# Minibinder variants against a bacterial TfuA-like protein

The binder covered a mostly helical surface near the C-terminus of a bacterial TfuA-like core domain-containing protein. Two helical stretches and the short loop between them presented leucines and alanines, mixed with polar residues that included an arginine, a histidine and a tyrosine.

Target sequence: MHEATYIFAGPSLFGTGLSTVTTNGISWRPPARRGDIEQLVIKQKNPGVIGLADGTFHSYPSVGHVELREALDAGWRVYGLCSMGAIRVSEMSHMGMIPWGKVAKMFCSDRNLADDEVALVHSTETPYVPLSEPMLHIREFCAQAQQQDLLTGEQAAIILDSLRQRWYGDRTIANFRLEIASVCADHKLLTALLSATYNFDPYRLKQADLVSFATECPWTVGAQK

Starting binder: MLWTYERLQKIVDDMAEMLTDEKGKEMLQQALDRVMEGKEEIDQEQLRKFVRDVDKVMDKYLN

This is the structural model for those sequences.
């Protein structure tokens, strides 16, 4: 029995290599807009799997709760992860949406976590190049740096407060480097921190969650309900 | 907190180790020399300028 799998992703896919590696019959779709889930459910005769990772927040109406509920009622398995999907699953897990990964878990654990935490600016078409970093990624950098004794909690708080007050499009890695320089007084620590920023992949929770979803294929384990 | 030529030179040396292109290494040294301009130390605003200039070099020559 073959189930169709649709993953809606944009900037969370960037840099993962997934678009160049076909995995498990996945049909990749652009970031979801309101009505995209509804149209998919209408078009597909048999229910399958939806992975909601990226979606629109402000430029177009976002994926609606009604269309997600209708997909669930029609027998679709709907996962939420990464970005818009992580927010939606935190709102709809009680209705059967399935959280996947660290970001979704964070939103499910803290209903006060703001959507601003996942917001970023990206290009409007494939490959949806990120032009800023979501606050969650910057927090992850600071957490790992604290674990490695490269930043104190006080230094991290100063950096994070400064970037949180900015428009999310200004949360660039370049601006983050300037904030690091503003609090660091030791040349060895500054070098270690700056060097770590030139490969940001270890801190990109959205990308890690998407890779694990697409490679672990959790929908295959629970296919027969 | 004092950002001296010696401290910035150590940063330049460590960043240069990440590069394989000798032109990139020269540009890092130029960024240091430009921000110092004969001064013995720089303030926070000048440090931010230095980091910005280093970022431009690394963006061009890293990898």
């Amino acid at each position: 029995m073959h189930e169709a799998t649709y993953i809606f992703a944009g900037p969370s896919l960037f840099g993962t290599g997934l678009s160049t590696v076909t995995t498990n019959g996945i049909s990749w779709r652009p970031p979801a807009r309101r009505g995209d889930i509804e149209q998919l459910v209408i078009k597909q005769k048999n229910p399958g799997v939806i992975g909601l990772a990226d979606g629109t927040f402000h430029s177009y109406p976002s994926v609606g709760h009604v269309e997600l509920r209708e997909a669930l009622d029609a027998g679709w398995r709907v996962y939420g992860l990464c970005s818009m999907g992580a927010i939606r699953v935190s709102e709809m897990s009680h209705m059967g949406m399935i959280p996947w990964g660290k970001v979704a878990k964070m939103f499910c654990s803290d209903r006060n976590l703001a959507d601003d935490e996942v917001a970023l600016v990206h290009s409007t078409e494939t490959p949806y190049v990120p032009l800023s970093e979501p606050m969650l990624h910057i927090r992850e950098f600071c957490a790992q740096a604290q674990q490695q004794d490269l930043l104190t909690g006080e230094q991290a708080a100063i950096i994070l407060d400064s970037l949180r007050q900015r428009w999310y499009g200004d949360r660039t890695i370049a601006n983050f480097r300037l904030e690091i320089a503003s609090v660091c007084a030791d040349h060895k620590l500054l070098t270690a921190l700056l060097s770590a920023t030139y490969n940001f992949d270890p801190y990109r929770l959205k990308q890690a969650d998407l890779v694990s979803f697409a490679t672990e294929c959790p929908w295959t384990v629970g296919a027969q309900k | 907190m004092l950002w001296t030529y010696e401290r910035l030179q150590k940063i330049v040396d460590d960043m240069a180790e990440m590069l394989t292109d000798e032109k990139g290494k020269e540009m890092l040294q130029q960024a240091l020399d430009r921000v110092m301009e004969g001064k013995e130390e720089i303030d926070q605003e000048q440090l931010r300028k230095f980091v910005r200039d280093v970022d431009k070099v690394m963006d061009k020559y890293l990898n």

All structures and binding effects described here were predicted, and none was measured.

The 63-residue binder met this surface with its first and third helices and its terminal loops. Residues numbered up to 63 belong to the binder, and higher numbers belong to the target. Each candidate was made from the running best and compared with it.

## Helix 1 at the target's histidine

Predicted binding after R7→M was stronger. The arginine had only grazed target H187, whereas methionine rested against it, and an uncharged side chain may have suited that ring better. Among other shifts, binder W3 gained contact with D186 and I11 lost H187. This candidate became the running best.

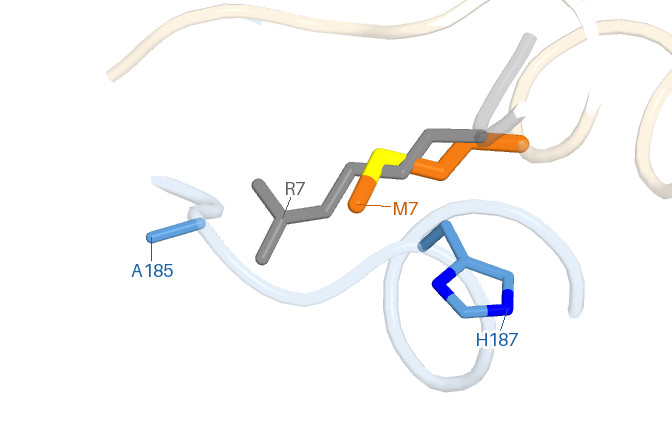
R7→M beside target A185 and H187, with the old side chain in gray, the new one in orange and target residues in blue. These views use one predicted model apiece and draw its polar contacts as dashes; the discussion ignores those that don't recur across predictions.

## Helix 3 along target residues 178 to 184

Q44→E yielded a binder expected to grip the target less firmly than the running best. Glutamine had hydrogen-bonded to the backbone of A181 and C184, while glutamate merely brushed S182. A carboxylate cannot donate a hydrogen bond to a backbone carbonyl as an amide can, which probably explains the loss.

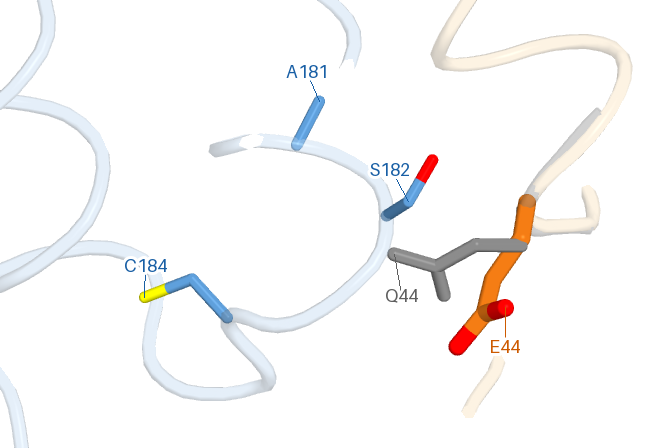
Q44→E beside target A181, S182 and C184.

Introduced into this binder, R48→L was a predicted improvement for binding. Arginine had lain against L178 and hydrogen-bonded to its backbone and to S182. Leucine gave up those bonds and nestled against L178 and A181, suggesting that nonpolar cover mattered more on this patch. The replacement was carried forward.

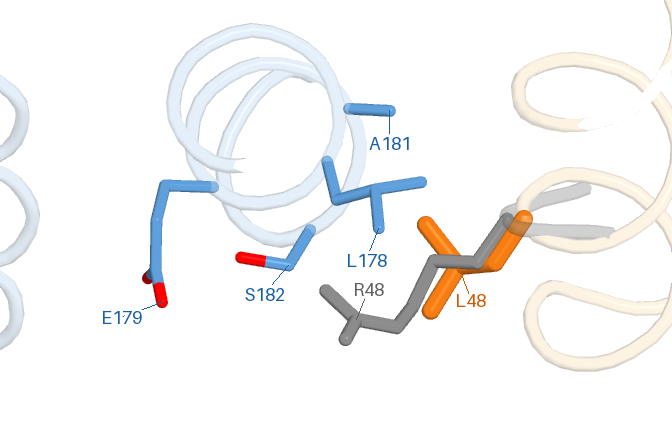
R48→L with target L178, E179, A181 and S182.

## The surfaces around target Y198 and L178

Modelled binding after M7→R and M18→Y was much weaker. Position 7 still touched H187, but had returned to the less favored arginine. M18 had spanned S195 and Y198, whereas tyrosine hydrogen-bonded to the backbone of S195 and lost Y198. Both replacements may have contributed, and neither was kept.

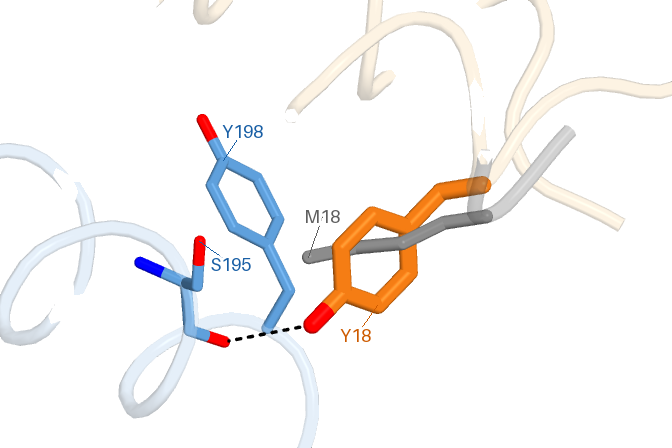
M18→Y beside target S195 and Y198.

L48→Q gave a binder predicted to hold the target less firmly than the running best. Glutamine formed a hydrogen bond to the L178 backbone but lost leucine's packing against L178 and A181. As with arginine, a polar bond seemed a poor trade for hydrophobic contact.

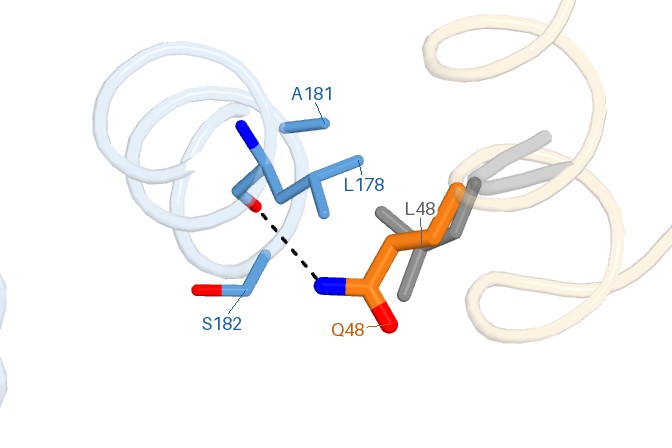
L48→Q with target L178, A181 and S182.

Introduced together, M15→L and M18→V were a setback for computed binding. Leucine at 15 kept S195 and Y198 but lost L194, and valine at 18 made no lasting contact where methionine had met S195 and Y198. The shorter, branched side chains probably lacked the reach of the methionines, though their effects were not separated.

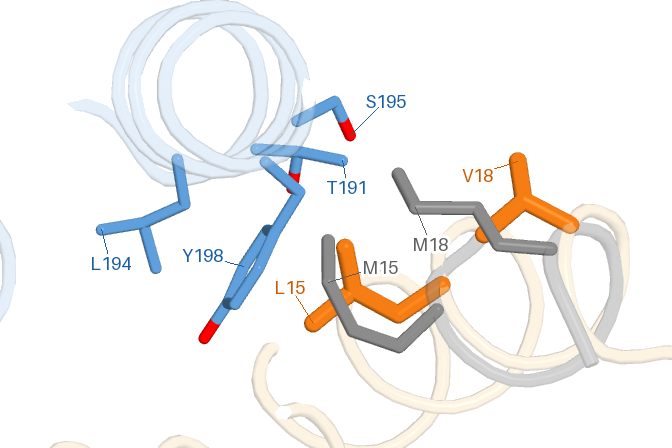
M15→L and M18→V facing target T191, L194, S195 and Y198.

## The target helix from H187 onward

Binding after K10→D and D14→A was predicted to be stronger. Lysine had only skimmed H187 and T191, while the new aspartate lay against H187 and hydrogen-bonded to it. At 14, alanine largely withdrew from the contact that aspartate had made with T191. Either the new bond or the removal of a carboxylate from the target's surface could have helped. Both replacements entered the running best.

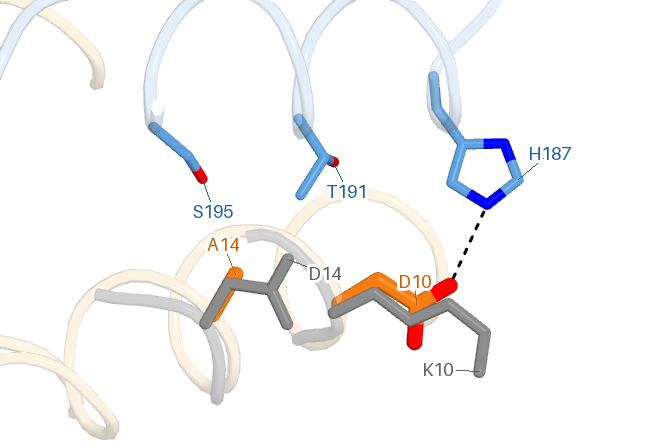
K10→D and D14→A near target H187, T191 and S195.

W3→F with L47→P yielded a binder expected to grip far less firmly than the running best. Phenylalanine kept tryptophan's contacts with A185, H187 and L190, but proline lost leucine's contact with L190. Proline lacks a backbone NH and may have disturbed helix 3, although the smaller ring at position 3 could also have been costly.

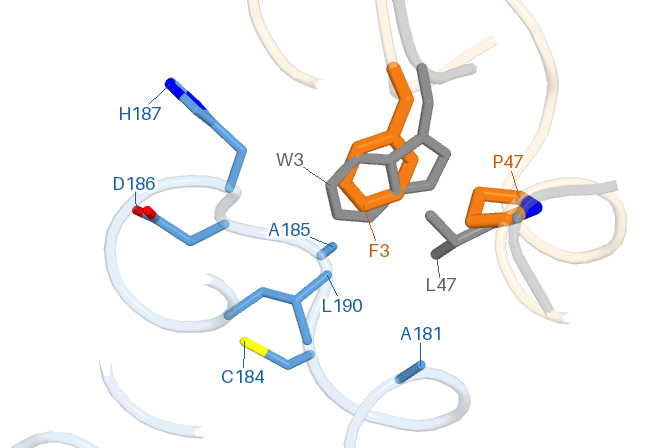
W3→F and L47→P with target A181, C184, A185, D186, H187 and L190.

In this binder, M7→Y was a neutral change for predicted binding. Tyrosine leaned on H187 as methionine had, so the site appeared to accept quite different uncharged side chains. Methionine stayed.

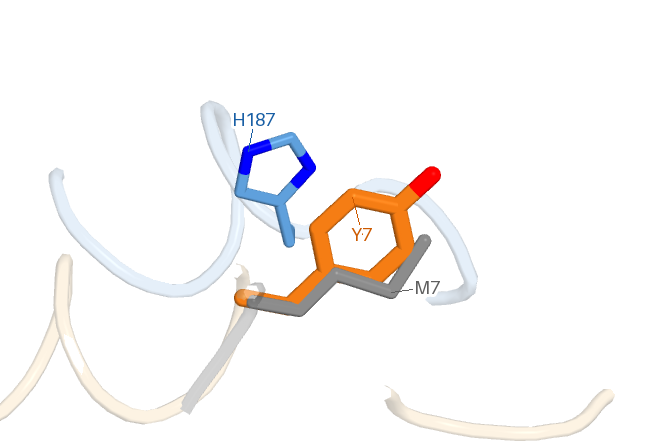
M7→Y beside target H187.

## The middle of helix 3

Computed binding after M1→L and V51→F was much weaker. Position 1 kept its contact with A185. Valine had sat against R177 and L178, whereas phenylalanine reached to A181, L190 and L194, and binder I11 and L47 both lost L190. The ring may have crowded out these neighbors, but it was not tested alone.

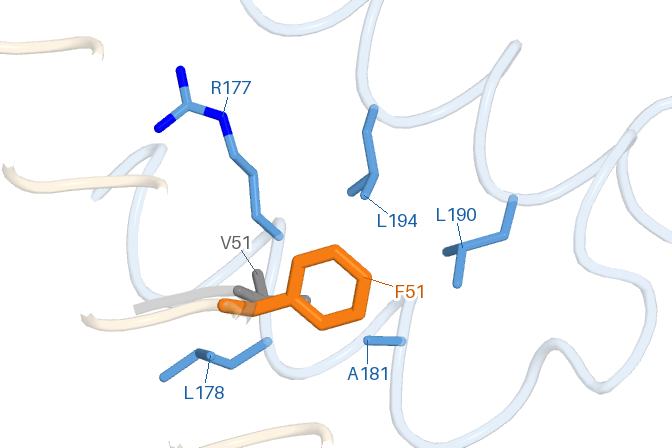
V51→F among target R177, L178, A181, L190 and L194.

M7→Q with V51→I produced a binder modelled to grip about as firmly as the running best. Glutamine kept the H187 contact, and isoleucine kept L178 while trading R177 for L194. A slightly larger branched side chain seemed to fit, unless the two effects offset each other. Neither replacement was carried forward.

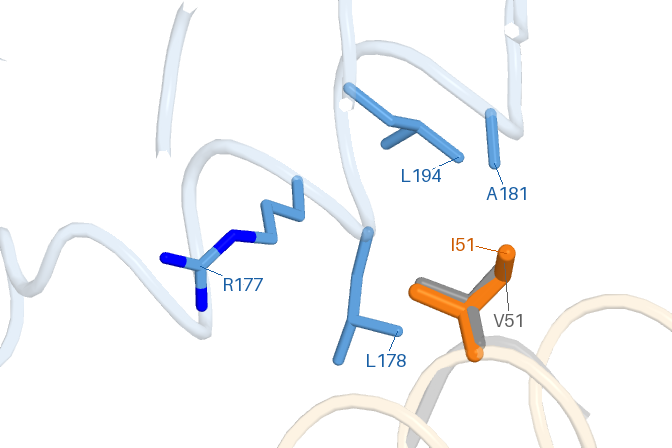
V51→I among target R177, L178, A181 and L194.

Introduced alone, V51→G was a large setback for predicted binding. Valine's packing on R177 and L178 dwindled to a faint touch on L178, while binder I11 lost T191 and L47 lost L190. Glycine probably left a gap in the interface, and its flexibility may also have loosened the helix.

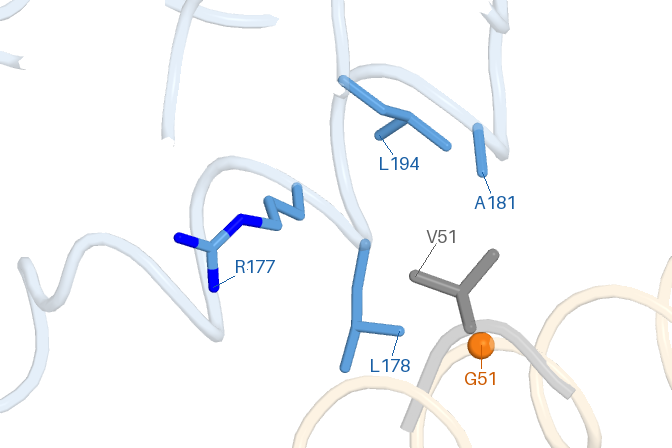
V51→G with target R177, L178, A181 and L194.

## Polar contacts with target H187 and R177

Predicted binding after D10→K was about the same. Lysine still lay against H187 but lacked the hydrogen bond, which therefore seemed to add little. This pointed to D14→A as the likelier source of the earlier paired gain. The running best retained D10.

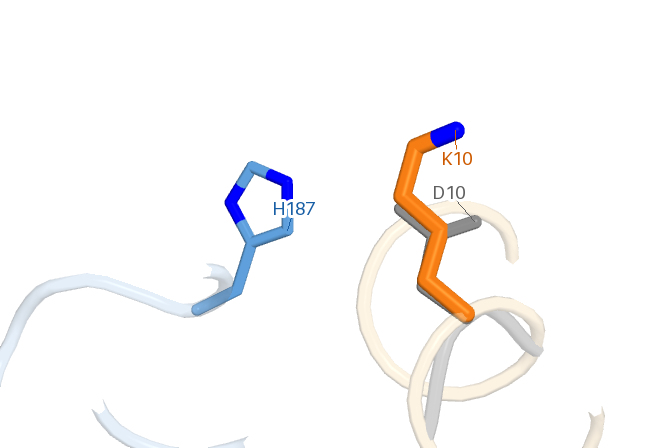
D10→K beside target H187.

D55→N yielded a binder expected to hold the target about as firmly as the running best. The salt bridge to R177 became a hydrogen bond, and asparagine kept the A174 contact while adding a bond to its backbone. Neutral polar bonds apparently could stand in for the charge pair. D55 stayed.

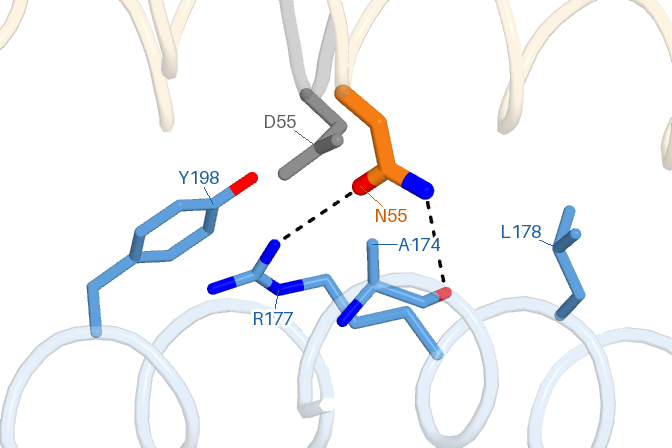
D55→N with target A174, R177, L178 and Y198.

Together, A14→N and D55→W were a major setback for modelled binding. Asparagine restored closer contact with T191, and tryptophan kept A174 but lost the salt bridge to R177. Binder I11 also lost L190 and T191. Leaving R177 without its partner, adding polar bulk at 14, or both may have been responsible.

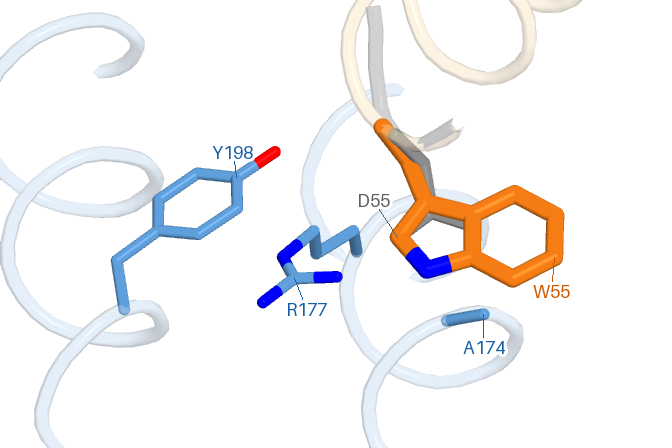
D55→W near target A174, R177 and Y198.

## Helix 3 against target L178 and S182

Binding after L48→K and V51→W was computed to be much weaker. Lysine kept L178 but lost leucine's contacts with A181 and S182, and tryptophan kept L178 while exchanging R177 for L194. Binder W3, Q44 and L47 each lost contact too. Charge at 48 and excess bulk at 51 were both plausible causes.

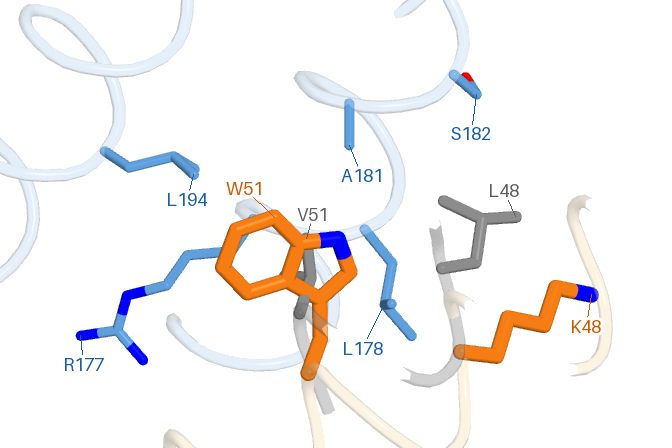
L48→K and V51→W with target R177, L178, A181, S182 and L194.

Q44→H gave a binder predicted to grip about as firmly as the running best. Glutamine's hydrogen bond, by then to the S182 backbone, gave way to simple contact with that residue. The bond thus seemed dispensable, and glutamate's earlier loss may have owed more to its charge. Q44 was retained.

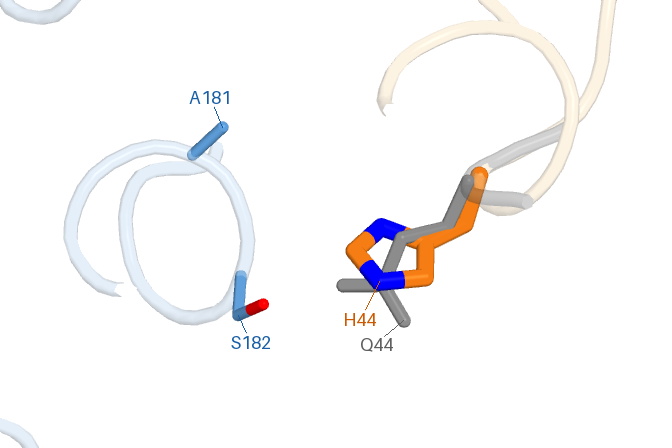
Q44→H beside target A181 and S182.

## The whole interface

The best design overall carried R7→M, K10→D, D14→A and R48→L. Its predicted binding ranked far above that of the start, and its interface was modelled with confidence.

Final binder: MLWTYEMLQDIVDAMAEMLTDEKGKEMLQQALDRVMEGKEEIDQEQLLKFVRDVDKVMDKYLN

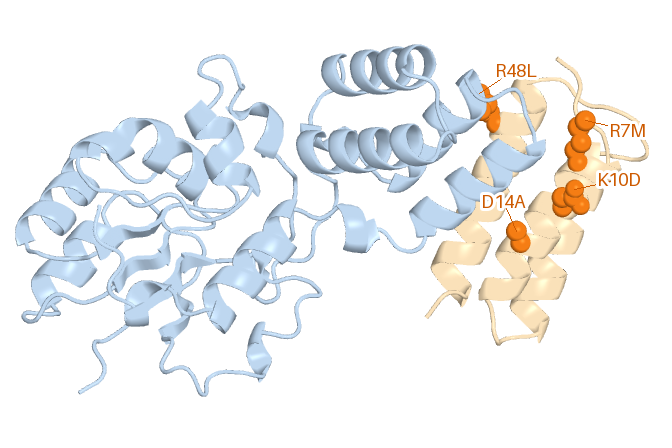
The final complex, with the target in pale blue, the binder in pale orange and side chains that differ from the start as orange spheres.

On helix 3, the predictions favored hydrophobic side chains of moderate size: leucine at 48 over target L178 and A181, and valine, or perhaps isoleucine, at 51. Position 55 did equally well with aspartate or asparagine facing R177, as did position 44 with glutamine or histidine. On helix 1, they favored an uncharged residue at 7 against H187, probably a small one at 14, and the long methionines at 15 and 18, taken as a pair, toward S195 and Y198. Position 10 accepted either charge.

The predictions disfavored arginine at 7, glutamate at 44, arginine or glutamine at 48 and, strongly, glycine at 51. Proline at 47, lysine at 48 and large aromatic rings at 18, 51 or 55 also looked best avoided, though that evidence came only from paired replacements.